# Mutational analysis of an antibody Fv designed against a HicB family antitoxin

The starting design was an antibody Fv of 225 residues that took up no well-defined position on its target, a HicB family antitoxin from a type II toxin-antitoxin system. All structures and binding outcomes described here were computed, and none was tested by experiment.

Target sequence: MKMEFTAVIKKGEKQFVALCPELDVASQGTTIDKALENLKEACELYVEEMGIPEEANSNKMIVASFEVNKHEVTNSIGS

Starting design: VH: QVQLVQSGAEVKKPGASVKVSCKASGYSLNSNSMHWVRQAPGQGLEWMGEINFVNDKINYNEKFKSRVTMTRDTSTSTVYMELSSLRSEDTAVYYCARRPGGNAFPLWGQGTTVTVSS VL: DIQMTQSPSSLSASVGDRVTITCRASQGISSALAWYQQKPGKAPKLLIYSASRLKTGVPSRFSGSGSGTDFTFTISSLQPEDIATYYCQQYNSLPFTFGQGTKLEIK

Residues were numbered sequentially along each chain, without an antibody numbering scheme, and binder residues are identified as heavy or light. Each variant was built on the best design so far and compared with it.

## Heavy Y27R and heavy L107F

These mutations replaced heavy Tyr27 in CDR-H1 and heavy Leu107 in CDR-H3, neither of which had assignable contacts. Their predicted effect on binding was neutral, and they were not kept. Heavy Arg27 lay against target Glu41 and formed a salt bridge with Glu48, while heavy Phe107 met target Leu45 and Glu49. Although chemically plausible, these contacts brought no overall advantage.

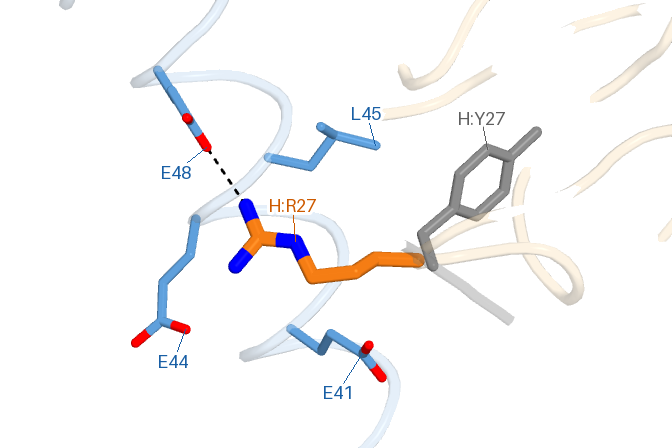
Heavy Y27R is shown near target Glu41, Glu44, Leu45 and Glu48, with the old side chain in gray, the new one in orange and the target residues in blue. The close-ups each come from a single predicted structure, whose polar contacts are dashed; only those that persist from model to model count as bonds in the text.

## Heavy D56E and heavy N103Y

Heavy Asp56 in CDR-H2 and heavy Asn103 in CDR-H3 likewise had no defined partners. With D56E and N103Y, affinity was expected to hold steady, so the starting design stood. Heavy Glu56 only grazed target Lys14, whereas the ring of heavy Tyr103 rested against target Leu23, Asp24 and Tyr46 without evident benefit.

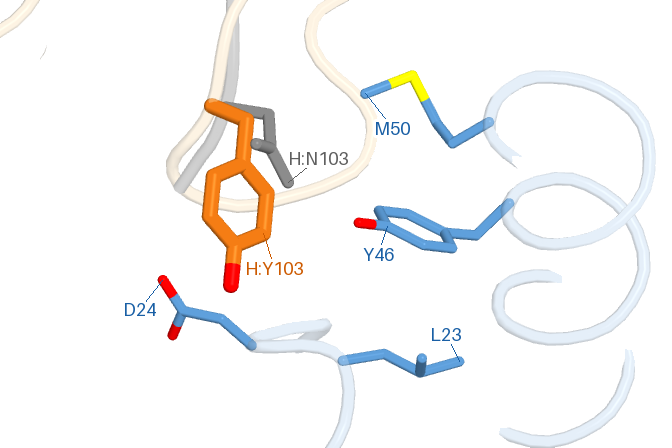
Heavy N103Y is shown with target Leu23, Asp24, Tyr46 and Met50.

## Heavy L107E

This mutation put an acidic side chain in place of heavy Leu107, which had no established contact. The prediction was no difference, and the mutation was set aside. The binder still lacked a reliable placement, leaving no contacts to interpret.

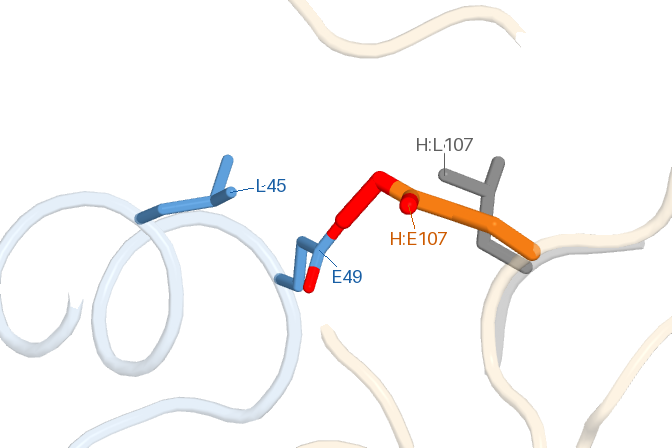
Heavy L107E is shown with target Leu45 and Glu49.

## Heavy S31N

Heavy Ser31 in CDR-H1, also without a known partner, became the larger asparagine. When S31N was modeled, the complex was destabilized, and the variant was discarded. Neither design settled on the target, so contacts could not explain the decline.

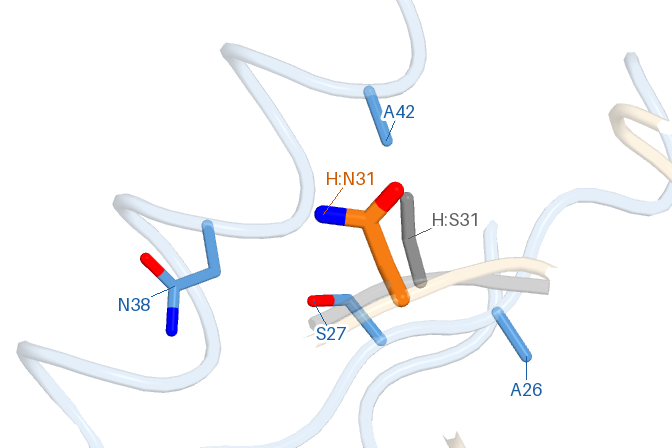
Heavy S31N is shown with target Ala26, Ser27, Asn38 and Ala42.

## Heavy G102K

Heavy Gly102 in CDR-H3, which had no defined contacts, was replaced by lysine. The predicted effect on binding was favorable, and G102K was carried forward. The binder now adopted a definite position, with heavy Lys102 against target Asp24. A positive side chain beside an acidic strand residue may have helped to locate the loop, although no salt bridge was seen.

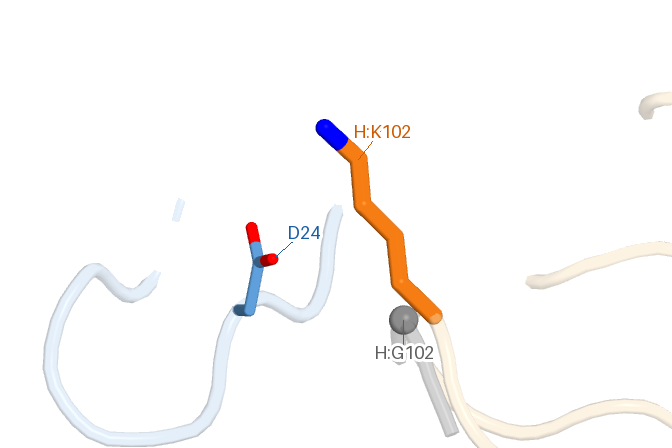
Heavy G102K is shown with target Asp24.

## Heavy N32D and light Y49F

Heavy Asn32 in CDR-H1 shared a backbone hydrogen bond with target Ala26. Light Tyr49, a framework residue, lay against target Met50 and hydrogen-bonded to its backbone. With N32D and Y49F, predicted affinity rose sharply, and both joined heavy G102K in the best design so far.

Heavy Asp32 preserved the backbone pairing and added a side-chain hydrogen bond to the backbone of target Ala26, plausibly securing CDR-H1 along the strand. Light Phe49, lacking the hydroxyl, kept only the packing against target Met50. Elsewhere, heavy Tyr27, Ser31 and Leu107 gained contacts with target Ala42, Ser27 and Leu45, respectively. Heavy Arg98 lost target Leu45 and its salt bridge to Glu49, and heavy Pro100 drew away from target Tyr46. The improvement could not be assigned to either mutation alone.

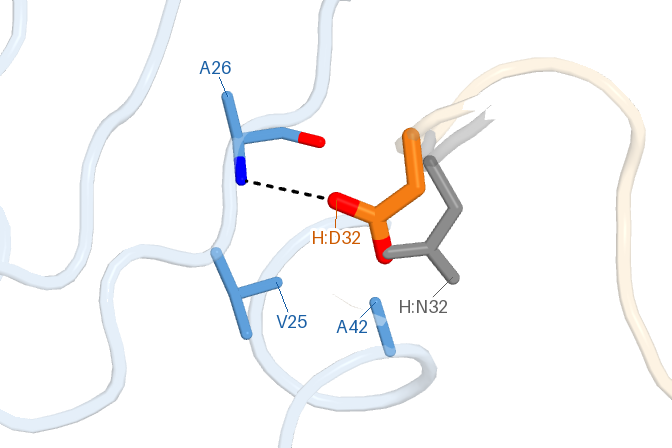
Heavy N32D is shown with target Val25, Ala26 and Ala42.

## Heavy S31N and heavy P106I

Heavy Ser31 touched and hydrogen-bonded to target Ser27, while heavy Pro106 in CDR-H3 rested on target Glu49 and Met50. For S31N with P106I, the prediction was far worse, and both were rejected. The binder no longer had a dependable placement. Asparagine had already been unfavorable alone, perhaps because of its size, but losing the rigid proline could also have contributed.

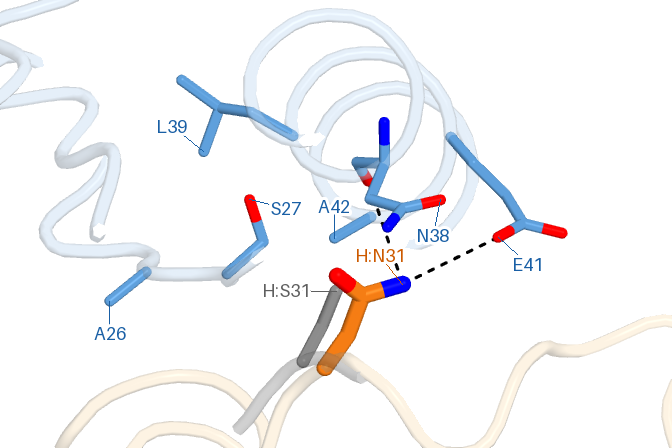
Heavy S31N is shown among target Ala26, Ser27, Asn38, Leu39, Glu41 and Ala42.

## Heavy Y27H and light R53T

Heavy Tyr27 covered target Ala42 and Leu45, and light Arg53 in CDR-L2 leaned on target Pro53. When Y27H and R53T were modeled, the stability of the complex was essentially unaffected, and neither was adopted. Heavy His27 merely brushed target Glu41, and light Thr53 made no lasting contact. Heavy Ser28 lost its backbone hydrogen bond to target Glu41, and light Thr56 lost bonds to target Glu48 and Glu49. The contacts did not explain why these losses were tolerated.

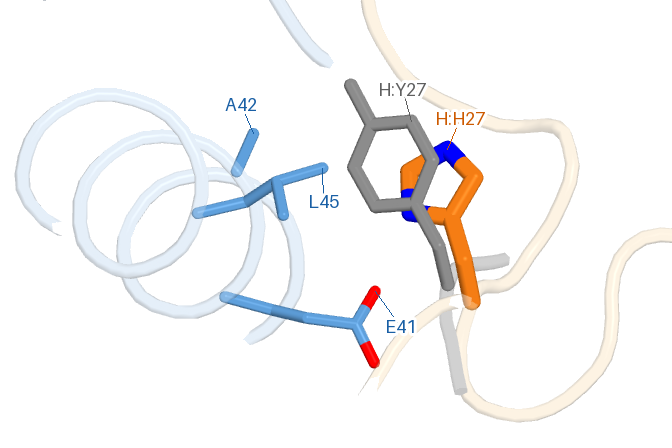
Heavy Y27H is shown with target Glu41, Ala42 and Leu45.

## Heavy Y27M and heavy K102Y

This variant replaced heavy Tyr27, on target Ala42 and Leu45, and heavy Lys102, on target Asp24. Its computed effect on binding was strongly unfavorable, and it was dropped. Heavy Met27 still reached target Leu45, and heavy Tyr102 still met target Asp24. However, hydrogen bonds from heavy Ser28, Asp32 and Asn103 to target Glu41, Ala26 and Tyr46, respectively, disappeared. Since heavy position 27 had tolerated other residues, removal of the positive charge was a plausible cause, though it was not isolated.

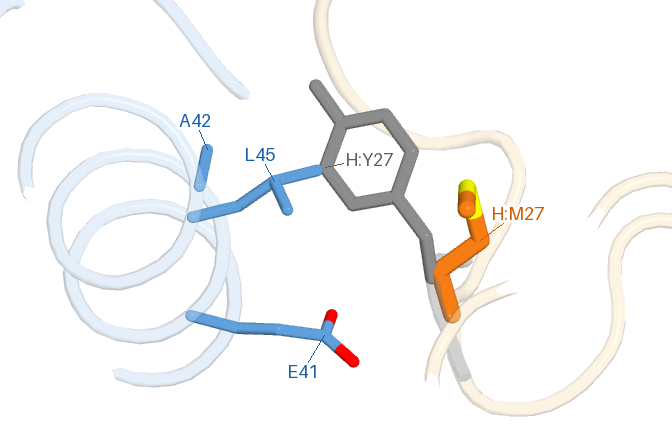
Heavy Y27M is shown with target Glu41, Ala42 and Leu45.

## Heavy S28Y and heavy P106F

Heavy Ser28 in CDR-H1 hydrogen-bonded to target Glu41 through both backbone and side chain, and heavy Pro106 sat against target Glu49 and Met50. With S28Y and P106F, affinity was expected to fall steeply, and the pair was discarded. No reliable binding position remained. Either aromatic ring may have been too bulky for a site close against the target helix.

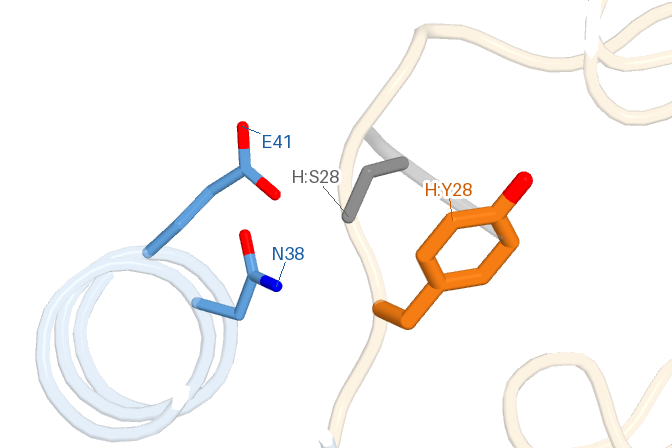
Heavy S28Y is shown with target Asn38 and Glu41, with the variant laid onto the earlier design's pose.

## Heavy G101Y

Heavy Gly101 in CDR-H3 made only glancing contact with target Leu23, Asp24, Val25 and Tyr46. For G101Y, predicted binding was much worse, and glycine was retained. The tyrosine packed against target Leu19, Asp24, Val25 and Ala26, but heavy Tyr27, Ser28 and Asn103 lost contacts with target Ala42, Glu41 and Met50, respectively. The ring probably found room by shifting the surrounding loops, and a restored salt bridge from heavy Arg98 to target Glu49 did not compensate.

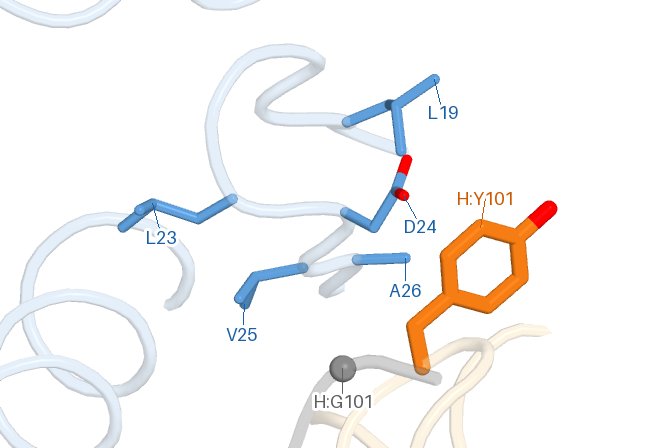
Heavy G101Y is shown with target Leu19, Leu23, Asp24, Val25 and Ala26.

## Heavy S31T and light F49Y

Heavy Ser31, bonded to target Ser27, became threonine, while light Phe49, against target Met50, reverted to tyrosine. The modeled complex was greatly destabilized, and neither mutation was kept. Heavy Thr31 held target Ser27, bonded to the Ala26 backbone and touched Ala42, and light Tyr49 regained its bond to the target Met50 backbone. Yet heavy Tyr27 lost target Ala42, and heavy Ser28 lost its bonds to target Glu41. The added methyl group may have crowded CDR-H1, although the reversion could also have been responsible.

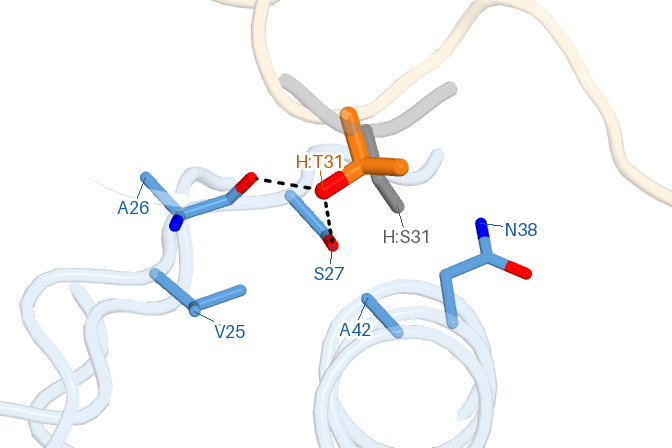
Heavy S31T is shown with target Val25, Ala26, Ser27, Asn38 and Ala42.

## Light F49M

Light Phe49, whose ring lay on target Met50, was changed to methionine. The predicted effect on binding was unfavorable, so phenylalanine stayed. Light Met49 still touched target Met50, but heavy Tyr27, Lys102 and Leu107 lost their packing against target Ala42, Asp24 and Leu45, respectively. A rigid ring may have supported the orientation of the Fv better than a flexible chain.

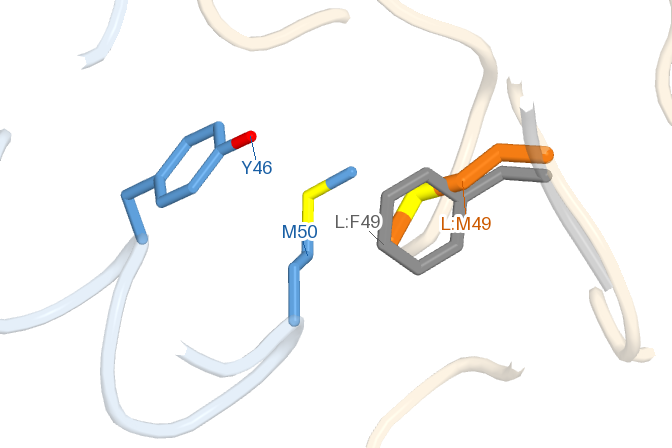
Light F49M is shown with target Tyr46 and Met50.

## Heavy L107T and light T56S

Heavy Leu107 touched target Leu45, while light Thr56 in CDR-L2 lay against target Glu49 and bonded to the target backbone at Glu48 and Glu49. With L107T and T56S, predicted affinity held steady, leaving the best design so far unchanged. Light Ser56 made no persistent contact, but target Glu49 gained a hydrogen bond from heavy Thr107 and a salt bridge from heavy Arg98. These heavy-chain gains may have offset the light-chain losses.

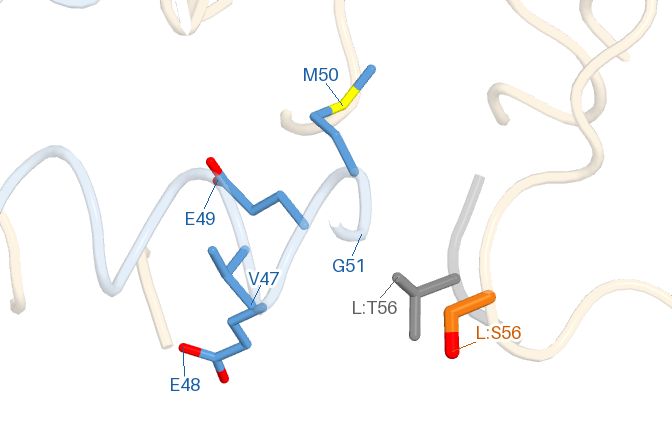
Light T56S is shown with target Val47, Glu48, Glu49, Met50 and Gly51.

## Heavy D32A

Heavy Asp32 engaged the backbone of target Ala26 through its own backbone and side chain. For D32A, the prediction was far worse, and aspartate was retained. Alanine scarcely reached target Ala26, and heavy Tyr27 and Ser28 lost their hold on target Ala42 and Glu41, respectively. Because even the backbone pairing vanished, the aspartate side chain probably helped to hold CDR-H1 in a shape that fitted the strand.

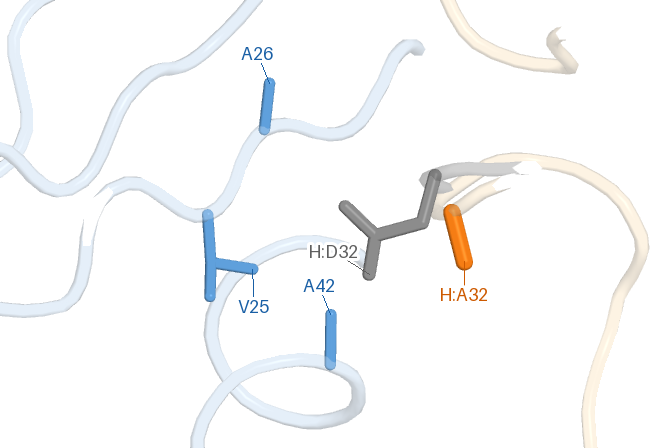
Heavy D32A is shown with target Val25, Ala26 and Ala42.

## Heavy D32L and heavy V54I

Heavy Asp32, paired with target Ala26, was mutated together with heavy Val54 in CDR-H2, which covered target Val17, Ala26 and Ser27. When D32L and V54I were modeled, the complex was severely destabilized, and the variant was rejected. The binder had no settled position. Like alanine, leucine offered no side-chain hydrogen bond, consistent with a need for polarity at heavy position 32, but crowding by isoleucine could not be excluded.

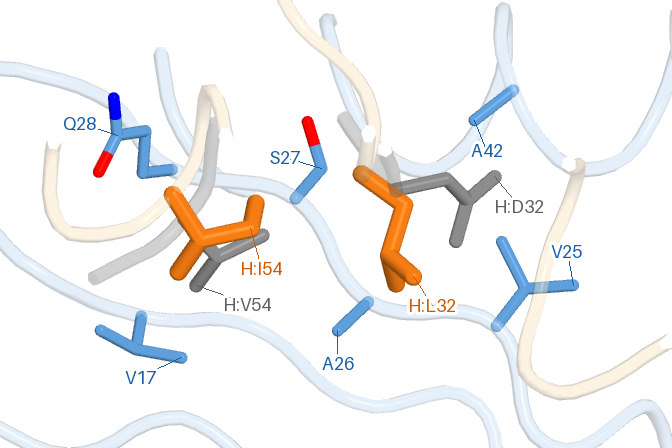
Heavy V54I and heavy D32L are shown with target Val17, Val25, Ala26, Ser27, Gln28 and Ala42.

## Light F49W and light R53L

Light Phe49 rested on target Met50, and light Arg53 on target Pro53. The computed effect of F49W and R53L on binding was neutral, and they were not carried forward. Light Trp49 spanned target Tyr46, Met50 and Pro53 and bonded to the Met50 backbone, while light Leu53 only skimmed target Pro53. The broader aromatic contact may have been balanced by losses at target Ala42 and Leu45, from heavy Tyr27 and Leu107, respectively.

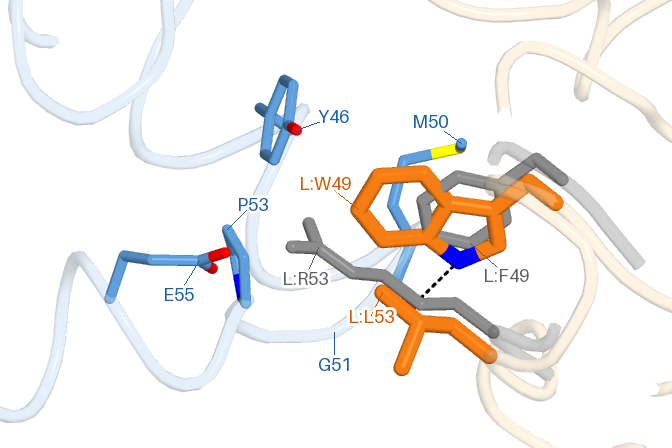
Light F49W and light R53L are shown with target Tyr46, Met50, Gly51, Pro53 and Glu55.

## Heavy P100L and heavy N103H

In CDR-H3, heavy Pro100 hardly reached target Tyr46, while heavy Asn103 hydrogen-bonded to that residue and touched target Met50. With P100L and N103H, predicted affinity rose, and both were kept. Heavy Leu100 packed against target Leu45, Tyr46 and Glu49. Heavy His103 preserved the asparagine's interactions and also laid its ring against target Tyr46. Fuller coverage of this largely nonpolar helical face probably outweighed the contacts lost by heavy Pro106 with target Glu49 and heavy Leu107 with target Leu45, although neither mutation was tested alone.

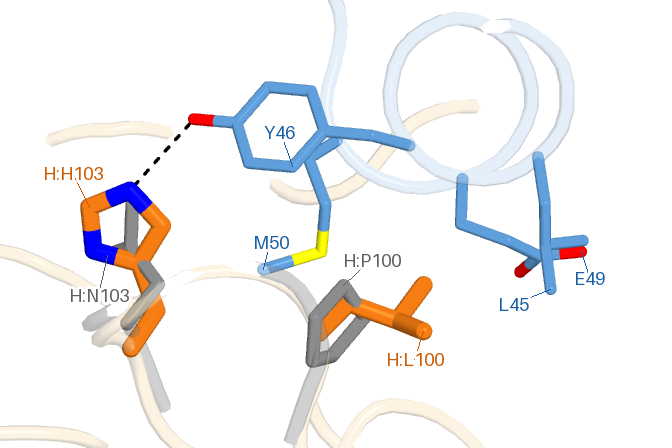
Heavy N103H and heavy P100L are shown with target Leu45, Tyr46, Glu49 and Met50.

## The resulting design and the preferences of the target

The best design overall carried heavy N32D, P100L, G102K and N103H with light Y49F. It was predicted to bind far better than the starting design, with moderate confidence in the modeled interface.

Final design: VH: QVQLVQSGAEVKKPGASVKVSCKASGYSLNSDSMHWVRQAPGQGLEWMGEINFVNDKINYNEKFKSRVTMTRDTSTSTVYMELSSLRSEDTAVYYCARRLGKHAFPLWGQGTTVTVSS VL: DIQMTQSPSSLSASVGDRVTITCRASQGISSALAWYQQKPGKAPKLLIFSASRLKTGVPSRFSGSGSGTDFTFTISSLQPEDIATYYCQQYNSLPFTFGQGTKLEIK

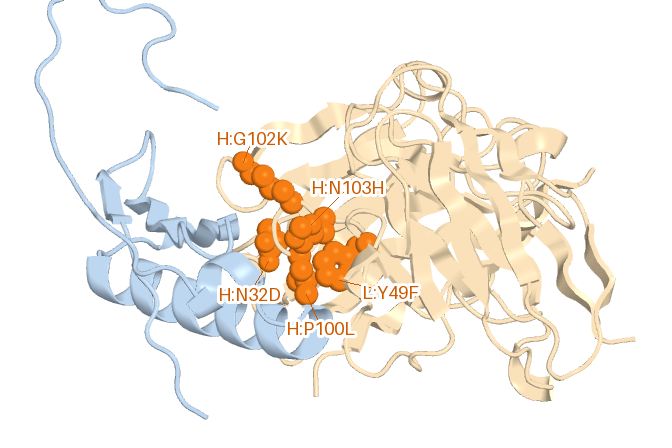
The whole final complex is shown with the target in pale blue, the binder in pale orange and the side chains that differ from the start as orange spheres.

The predictions favored a binder that engaged both the target strand from Asp24 to Gln28 and the helical surface from Asn38 to Met50. Along the strand, heavy Asn30 and Asp32 paired backbones with target Gln28 and Ala26, heavy Ser31 bonded to target Ser27, and heavy Val54 supplied nonpolar packing. Heavy Ser28 tied CDR-H1 to target Glu41. Small polar residues suited heavy positions 28 and 31, and aspartate suited position 32, although its side-chain hydrogen bond was absent from the final model. Near target Asp24, glycine was preferred at heavy position 101 and lysine at 102.

On the helical surface, the predictions favored covering target Leu45, Tyr46 and Met50 with an aliphatic residue at heavy position 100, a hydrogen-bonding ring at heavy 103, proline at heavy 106 and an aromatic ring such as phenylalanine at light 49. Light Lys55 and Thr56 provided polar partners for target Glu49. Heavy positions 27 and 107 and light positions 53 and 56 tolerated some substitutions without gain.

The predictions argued against a bulky residue at heavy position 101, nonpolar residues at heavy 32, enlargement of heavy Ser31 and a flexible chain at light 49. Larger residues at heavy 28 and 106 were also disfavored, though only in paired mutations. Neither extra local contacts nor a salt bridge from heavy Arg98 improved predicted binding when CDR-H1 lost its own contacts in exchange.